The surface the binder covers is a mixed one, with a greasy edge, a charged strand and a polar loop. It belongs to 5-carboxymethyl-2-hydroxymuconate isomerase, a bacterial enzyme that helps break down aromatic compounds. The binder is a nanobody, a single antibody domain that reaches its target mainly through three loops, CDR1, CDR2 and CDR3.

Target: MPHVILEGPLDLQQFCATYKPVVKQHDGEILKLLQAYLSTRGDEALIEAIAIQNGYPVRFLVQILSRNNRTTVKLYPGTDPEKTNGVKKIIGIVARQLKACSSGVQYGANNLGEFLLE

Starting nanobody: QVQLVESGGGLVQPGGSLRLSCAASGSFLGAFLVGWYRQAPGEQRESVASMDDEGNTMYADSVKGRFTISRDNAKNTVALQMNSLKPEDTAVYYCHAVFYFDNDEIDYWGQGTQVTVSS

Modelled complex:
């Protein structure tokens, strides 16, 4: 399961307030980040995502949990998509967006490796 | 509950090697991510190396090519081989594991083992 920890202070409410949908297309692959939803407490967000590879769509939710200077980016368990490279790339995009908007944040433990390259 | 215990720290000269080991009181088989963090005095804790349940690894740029994380399922241990050590590697090294329990993530941390690189 794709999983990235971000270490340091991160304002998830501010991230969601400035969030914009993303569409990326590359070599028969389409990656979409669509609507974002913030929890009432402001410590969790969900992002609708679609990874299309060779015409085959995978629809899922990205889950962002942010507590105690630790933010986790992962798949929302209720969708359980096939863990394709497109799905991993989408998790990587979200992690990079969170890091870019949050000075002093560093990547922690993760299993994405190359999918986090800037 | 899982308890993590590090061993193998110590004093070493620049250019030397150390091998850290982390033993778990439970099984690492349930761990989604295992790895090592380090923290020098007055600095933020940083991830050094991690490995998932499929054997995929990630290394901090500062240690890439010098450090190697490995797992021994038969011994229920996780190790960090540290080669070509530099004074900048001086820190307390913590074993870290992430488990899923009923869709919740739980982190376990070791107590830490001191690594000192000094001539």
């Amino acid at each position: 399961m794709p999983h990235v920890i971000l270490e340091g202070p991160l304002d998830l409410q501010q991230f969601c307030a400035t969030y914009k949908p993303v569409v990326k297309q590359h070599d028969g692959e389409i990656l979409k980040l669509l609507q974002a939803y913030l929890s009432t407490r402001g410590d969790e967000a969900l992002i609708e995502a679609i990874a299309i590879q060779n015409g085959y769509p995978v629809r899922f939710l990205v889950q962002i949990l942010s507590r105690n200077n630790r933010t986790t980016v992962k798949l929302y368990p209720g969708t359980d998509p096939e863990k394709t490279n497109g799905v991993k790339k989408i998790i990587g995009i979200v992690a990079r967006q969170l890091k870019a908007c949050s000075s002093g944040v560093q990547y922690g433990a993760n299993n994405l490796g190359e999918f986090l390259l800037e | 509950q899982v308890q993590l215990v590090e061993s193998g720290g110590g004093l070493v000269q620049p250019g030397g090697s150390l091998r850290l080991s982390c033993a778990a009181s439970g099984s690492f088989l349930g761990a989604f991510l295992v790895g090592w963090y380090r923290q020098a005095p007055g600095e933020q804790r940083e991830s050094v190396a991690s490995m998932d349940d499929e054997g995929n690894t990630m290394y901090a740029d500062s240690v890439k090519g010098r450090f190697t994380i490995s797992r021994d399922n038969a011994k229920n241990t996780v190790a960090l081989q540290m080669n070509s050590l530099k004074p900048e590697d001086t820190a307390v090294y913590y074993c870290h594991a992430v488990f899923y329990f009923d869709n919740d993530e739980i982190d376990y941390w070791g107590q830490g083992t001191q690594v000192t690189v000094s001539s």

Residues are numbered sequentially along each chain as shown. Every structure and every outcome here was computed; no binding was measured in the laboratory.

On the target, M1 and H3 lay in a loop at the start of the chain. R70, T72 and K74 lined a strand and gave it positive charge. G108 and A109 ended another strand, which ran into the polar loop N110 to G113. In the starting model, the binder's CDR1 residues F32 and L33 covered H3, and L33 extended to A109, N110 and N111. In CDR2, S50 and D52 met the A109 to N111 stretch. In CDR3, Y100 sat over M1, H3 and K74, while the acids E105 and D107 faced R70. The framework residue Y37 hydrogen-bonded to the side chain of E7 and the backbone of A109.

Each variant was compared with the reference, meaning the best design up to that point.

Variant 1: F101Y

This change put a hydroxyl group on an aromatic ring in CDR3. In the reference, the binder's F101 had no steady contact with the target. The variant ranked far worse, and the reference stayed as it was. The model settled on no dependable placement for Y101, so there were no new contacts to read. The old contacts do not explain the size of the drop either, since F101 was not touching the target.

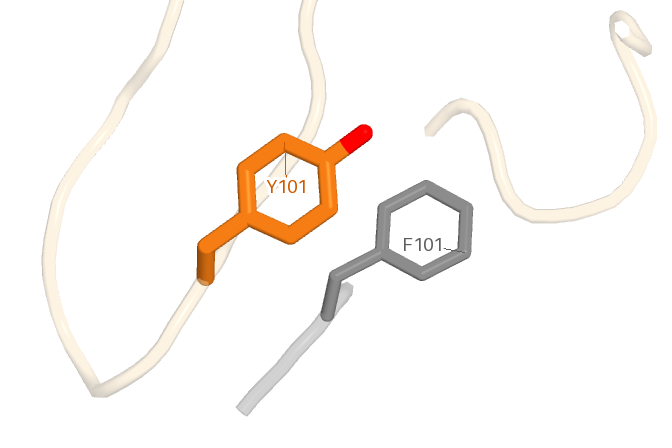
F101Y, with the old side chain in gray and the new one in orange; target residues are shown in blue in these close-ups, but none is near enough to be drawn here. In every panel, a dashed line is a polar contact in that particular model; some don't hold up in repeat predictions, and the text doesn't count them.

Variant 2: D52G

D52, in CDR2, hydrogen-bonded to the target's N111 and rested against it. The change to glycine removed the whole side chain, charge included. Predicted binding was stronger, and D52G was carried into the new reference. G52 itself made only slight contact with N111, but the binder's N56 now hydrogen-bonded to the N111 backbone. In CDR3, Y100 lost its hydrogen bond to H3 and its contact with K74, and N103 lost P77. A likely reason for the gain is that a residue with no side chain let CDR2 sit better against the loop.

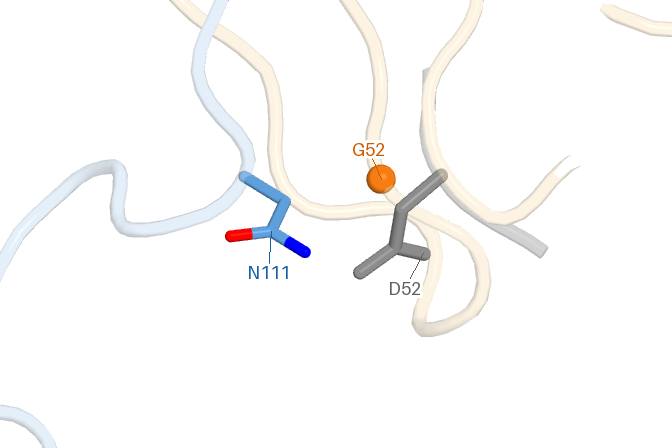
D52G beside the target's N111.

Variant 3: Y100I

In the new reference, the binder's Y100 lay against M1 of the target. The change replaced its large aromatic ring with a smaller, branched aliphatic side chain. The variant ranked worse, so Y100 was kept. I100 made only marginal contact with M1. N103 regained P77 and E105 gained a hydrogen bond to H3, yet these did not make up the difference. The smaller side chain probably covered too little of the surface that the tyrosine ring had filled.

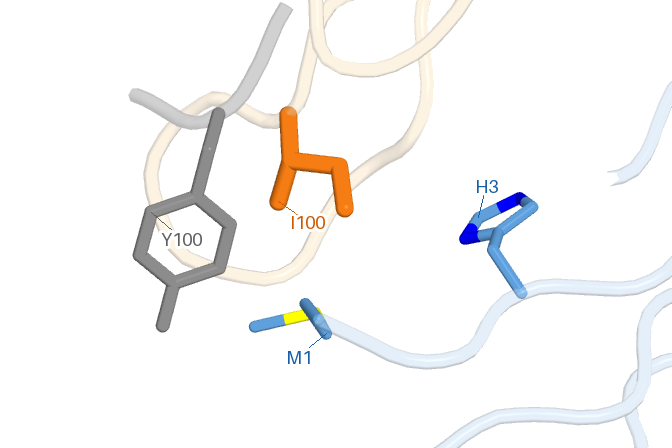
Y100I near the target's M1 and H3.

Variant 4: L33S and N103Q

Two changes were made together. In CDR1, L33 lay against H3, A109 and N110, and serine made it small and polar. In CDR3, N103 only grazed P77, and glutamine lengthened it while keeping its amide. The modelled interaction got stronger, and both changes entered the reference. S33 hydrogen-bonded to H3 and still touched N110, while Q103 now rested on P77. Elsewhere, D53 gained a hydrogen bond to N111, N56 gained one to the L112 backbone, and Y100 regained K74. F32 and E105 lost their packing on H3, and S50 lost A109. The longer side chain at 103 may have helped by reaching P77, but the pair was tested as one, so neither change can claim the gain.

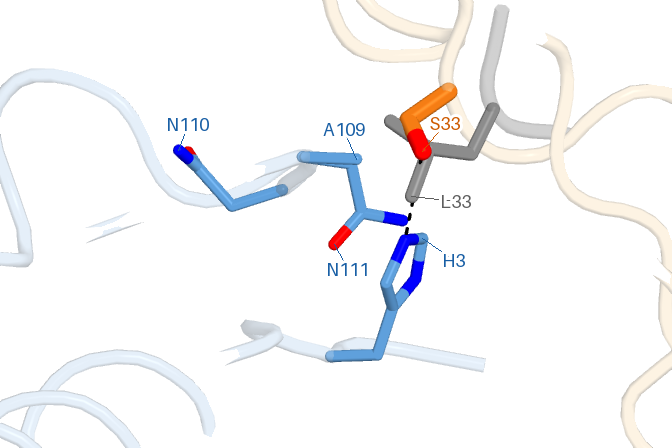
L33S beside the target's H3, A109, N110 and N111.

Variant 5: G52L and Y100P

G52 lay close to N110 and N111 with little contact, and Y100 covered M1 and K74. The changes put a bulky greasy side chain in CDR2 and a rigid proline in CDR3. Computed binding went down sharply, and the reference was unchanged. Neither new residue was given a reliable position. Either change could have done the damage, leucine by its bulk or proline by removing the aromatic ring.

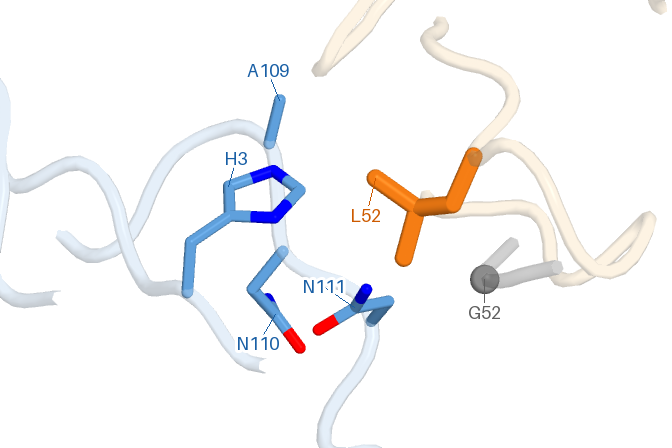
G52L near the target's H3, A109, N110 and N111.

Variant 6: F32Y and G52T

F32, in CDR1, rested on M1 and used its backbone to hydrogen-bond to N111. G52 was again just brushing N110 and N111. The changes added a hydroxyl to the ring at 32 and a small branched side chain at 52. This variant too ranked far worse and was set aside. No trustworthy pose emerged for either residue. Added size at 52 is a plausible cause, but F32Y was never tested alone and cannot be cleared.

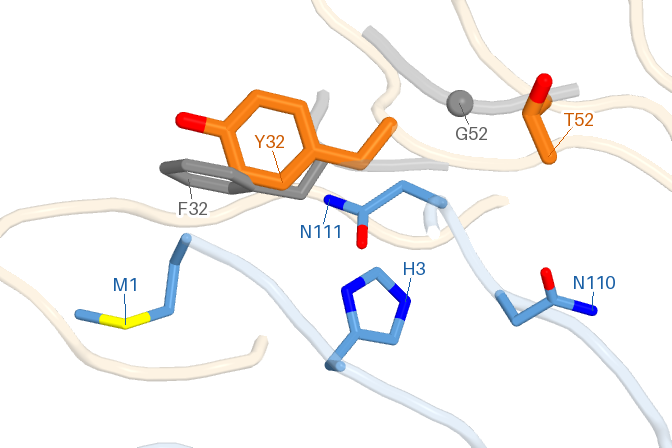
F32Y and G52T near the target's M1, H3, N110 and N111.

Variant 7: S33V and N56H

S33 hydrogen-bonded to H3 and touched N110. N56, in CDR2, hydrogen-bonded to the backbones of N111 and L112 and lay against L112. Valine made position 33 greasy, and histidine put a ring at 56. Predicted binding was about the same, so the reference stood. V33 packed against H3, A109, N110 and N111, while H56 touched L112 and E114. S50 and M58 gained contacts, but D53, Y100 and Q103 each lost one. The greasy contacts probably offset the lost polar ones.

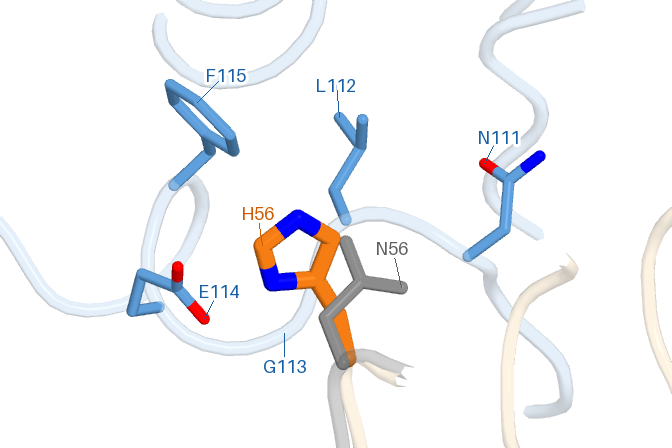
N56H beside the target's N111, L112, G113, E114 and F115.

Variant 8: S33L and V98L

S33 was changed again, this time to leucine, the residue found there at the start. V98, in CDR3, lay against H3 and was also changed to leucine, a slightly larger greasy residue. The variant ranked level with the reference and was not carried forward. L33 covered A109, N110 and N111, and L98 kept its contact with H3. F32 gained H3 and S50 gained A109, while D53 lost its hydrogen bond to N111 and Y100 lost K74. Position 33 seemed able to trade a polar contact for a greasy one at little cost, although V98L changed at the same time.

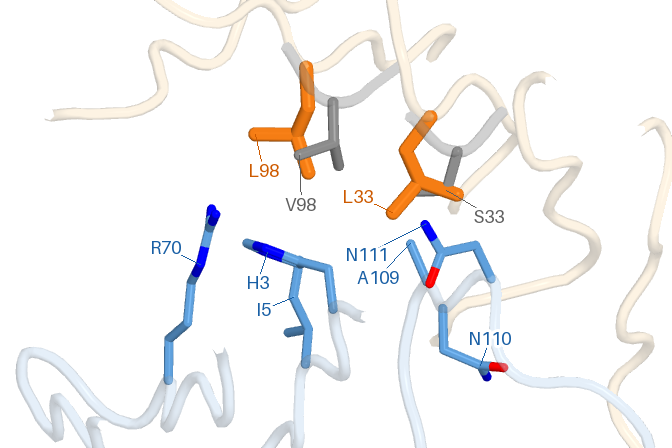
S33L and V98L near the target's H3, I5, R70, A109, N110 and N111.

Variant 9: N56Y

This change, made alone, replaced the small amide of N56, with its hydrogen bonds to the N111 and L112 backbones, by a large aromatic ring. The computed result barely moved, and N56 was retained. Y56 lay against L112 and F115, and F32 shifted its contact from M1 to H3. The ring's packing probably made up for the lost hydrogen bonds.

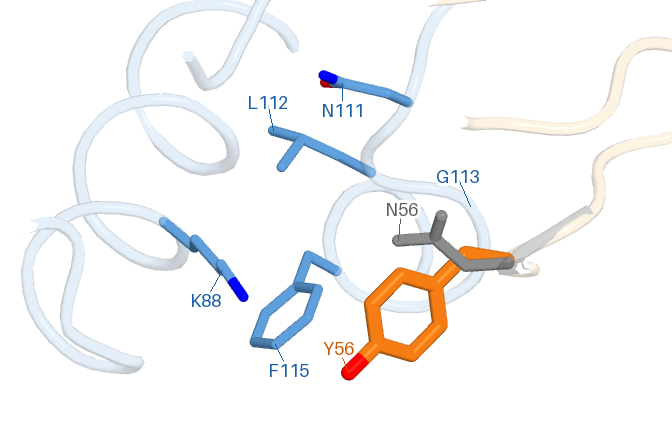
N56Y beside the target's K88, N111, L112, G113 and F115.

Variant 10: G52Y

G52 had only light contact with N110 and N111, and here it alone was changed, to a large aromatic residue. The change was predicted to diminish binding greatly, and G52 stayed. The model offered no dependable pose. With no second change to share the blame, the likely reason is that position 52 lacked room for a large side chain.

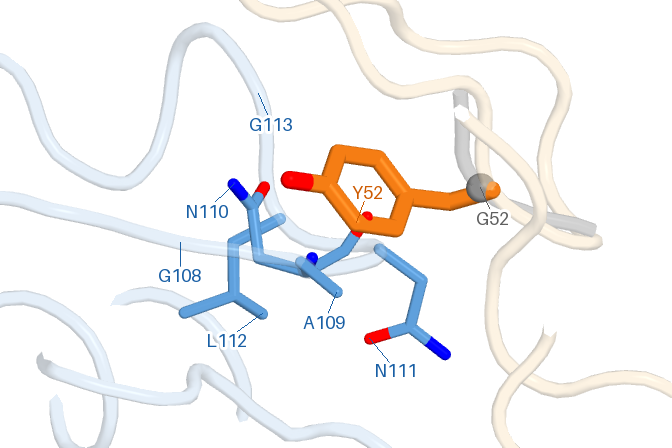
G52Y laid onto the earlier design's pose, near the target's G108 to G113.

Variant 11: S50D and E54P

S50, a small CDR2 residue, lightly touched G108, A109 and N110. E54, also in CDR2, formed a salt bridge with the target's K88. Aspartate brought a negative charge to 50, and proline took one away from 54. The modelled interaction got far weaker, and neither change was kept. No reliable contacts could be read. Losing the partner of K88 may have contributed, but so may the new charge at 50.

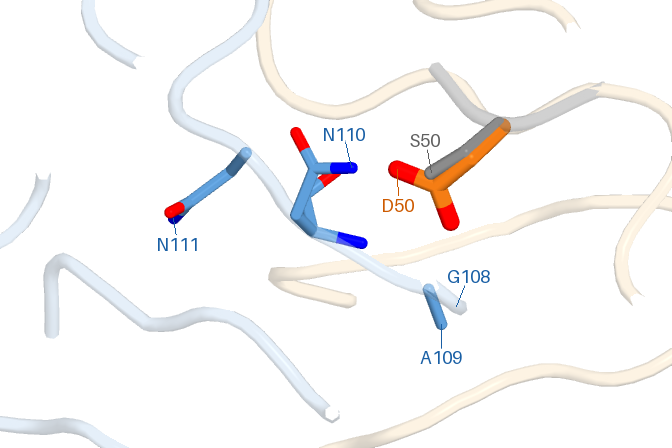
S50D laid onto the earlier design's pose, near the target's G108, A109, N110 and N111.

Variant 12: S50R

Here S50, with its light contacts to G108, A109 and N110, was the only residue changed, to a long, positively charged arginine. The variant ranked far worse, and serine remained. R50 had no trustworthy placement. A long charged side chain was probably too large for a spot where serine already touched the target.

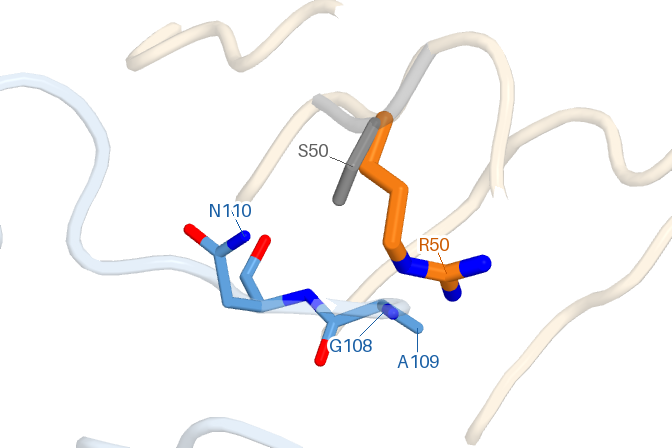
S50R laid onto the earlier design's pose, near the target's G108, A109 and N110.

Variant 13: S33E

S33, hydrogen-bonded to H3 and touching N110, was changed to glutamate, which is longer and negatively charged. Predicted binding was much weaker, and the reference held. E33 was not placed with any confidence. Leucine, also larger than serine, had been tolerated here alongside V98L, so the charge is a likelier problem than size.

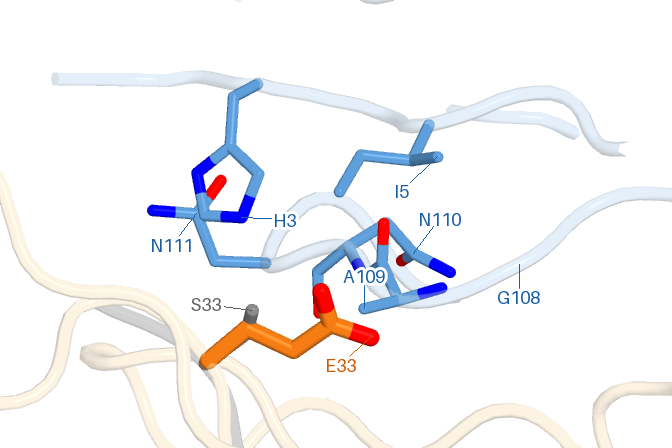
S33E laid onto the earlier design's pose, near the target's H3, I5 and G108 to N111.

Variant 14: S33G

The same serine was next changed to glycine, leaving nothing to reach H3 or N110. Computed binding again went down by a large margin, and S33 was kept. G33 had no dependable pose. Glycine could supply neither the polar contact of serine nor the packing of valine or leucine, which probably mattered.

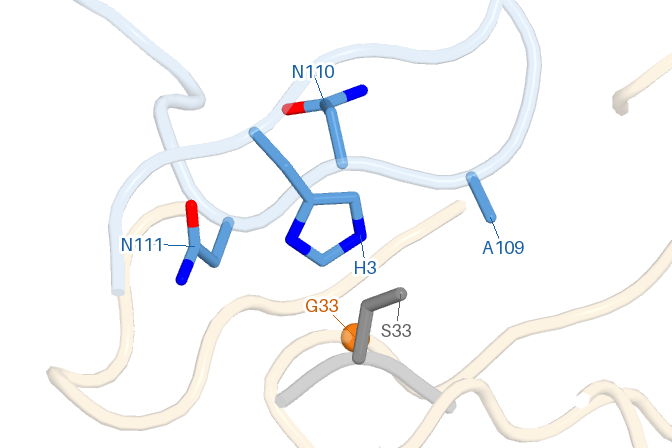
S33G near the target's H3, A109, N110 and N111.

Variant 15: E105D

E105, in CDR3, formed a salt bridge with R70 and hydrogen-bonded to T72. Aspartate kept the negative charge on a shorter side chain. The change was predicted to boost binding, and D105 joined the reference. It kept the salt bridge with R70 and hydrogen-bonded to H3 in place of T72. V98 now lay against I5, the Q103 backbone hydrogen-bonded to K74, and F32 moved from M1 to H3. The shorter acid probably suited this spot because it held R70 while letting neighboring contacts form.

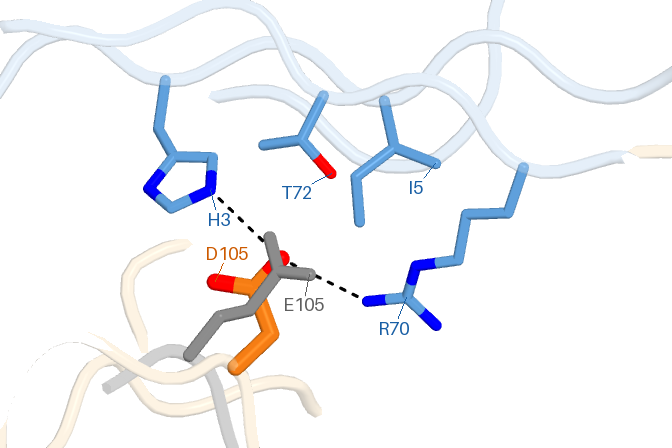
E105D beside the target's H3, I5, R70 and T72.

Variant 16: V98I and Y100I

V98 lay against I5, and Y100 covered M1, H3 and K74. Both were changed to isoleucine, a small enlargement at 98 and the loss of a ring at 100. The variant ranked far worse and was not adopted. I98 still met I5, but I100 touched only H3. D105 gained a salt bridge with K74 and lost its hydrogen bond to H3. Losing the ring probably contributed, since Y100I alone had ranked worse earlier, but the share due to V98I is unknown.

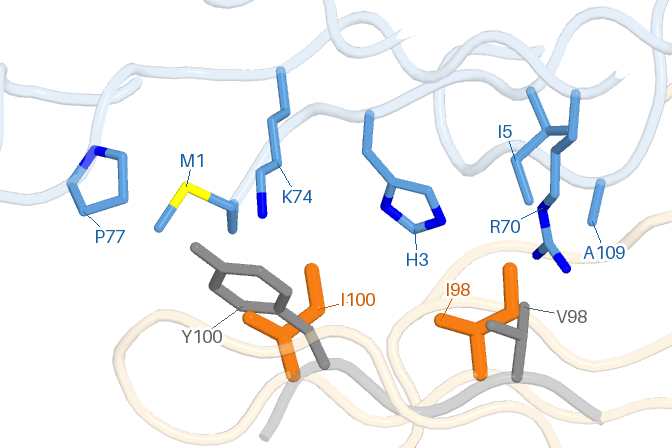
V98I and Y100I near the target's M1, H3, I5, R70, K74, P77 and A109.

What this target wants from a binder

The best design overall was the reference set by E105D, which also carried D52G, L33S and N103Q. It ranked far better than the starting nanobody, and its predicted interface was moderately confident.

Final nanobody: QVQLVESGGGLVQPGGSLRLSCAASGSFLGAFSVGWYRQAPGEQRESVASMGDEGNTMYADSVKGRFTISRDNAKNTVALQMNSLKPEDTAVYYCHAVFYFDQDDIDYWGQGTQVTVSS

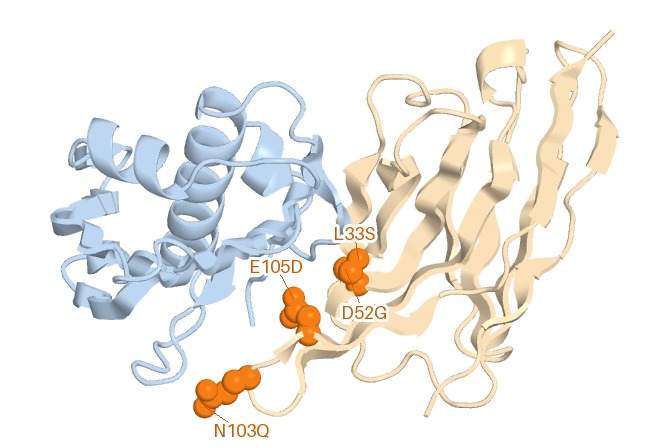
The whole final complex, with the target in pale blue, the binder in pale orange, and the side chains that differ from the start as orange spheres.

The predictions favored an acid at 105 to pair with R70, with aspartate ahead of glutamate. D107 also paired with R70 but was never changed. Position 100 called for a large aromatic ring over M1, H3 and K74; isoleucine was worse there.

In CDR2, position 52 favored glycine. Tyrosine alone fared far worse, as did leucine and threonine in paired variants. Position 50 favored a small, uncharged residue: arginine failed alone, aspartate only in company. E54 was worth keeping for its salt bridge with K88, though its loss was never isolated. Position 56 was forgiving, as asparagine and tyrosine came out about equal.

Position 33 accepted serine and, in paired variants, valine or leucine, but neither glutamate nor glycine. A glutamine at 103 was a reasonable choice for reaching P77, although its own effect was not separated. F101 was best left alone, for reasons the contacts did not show.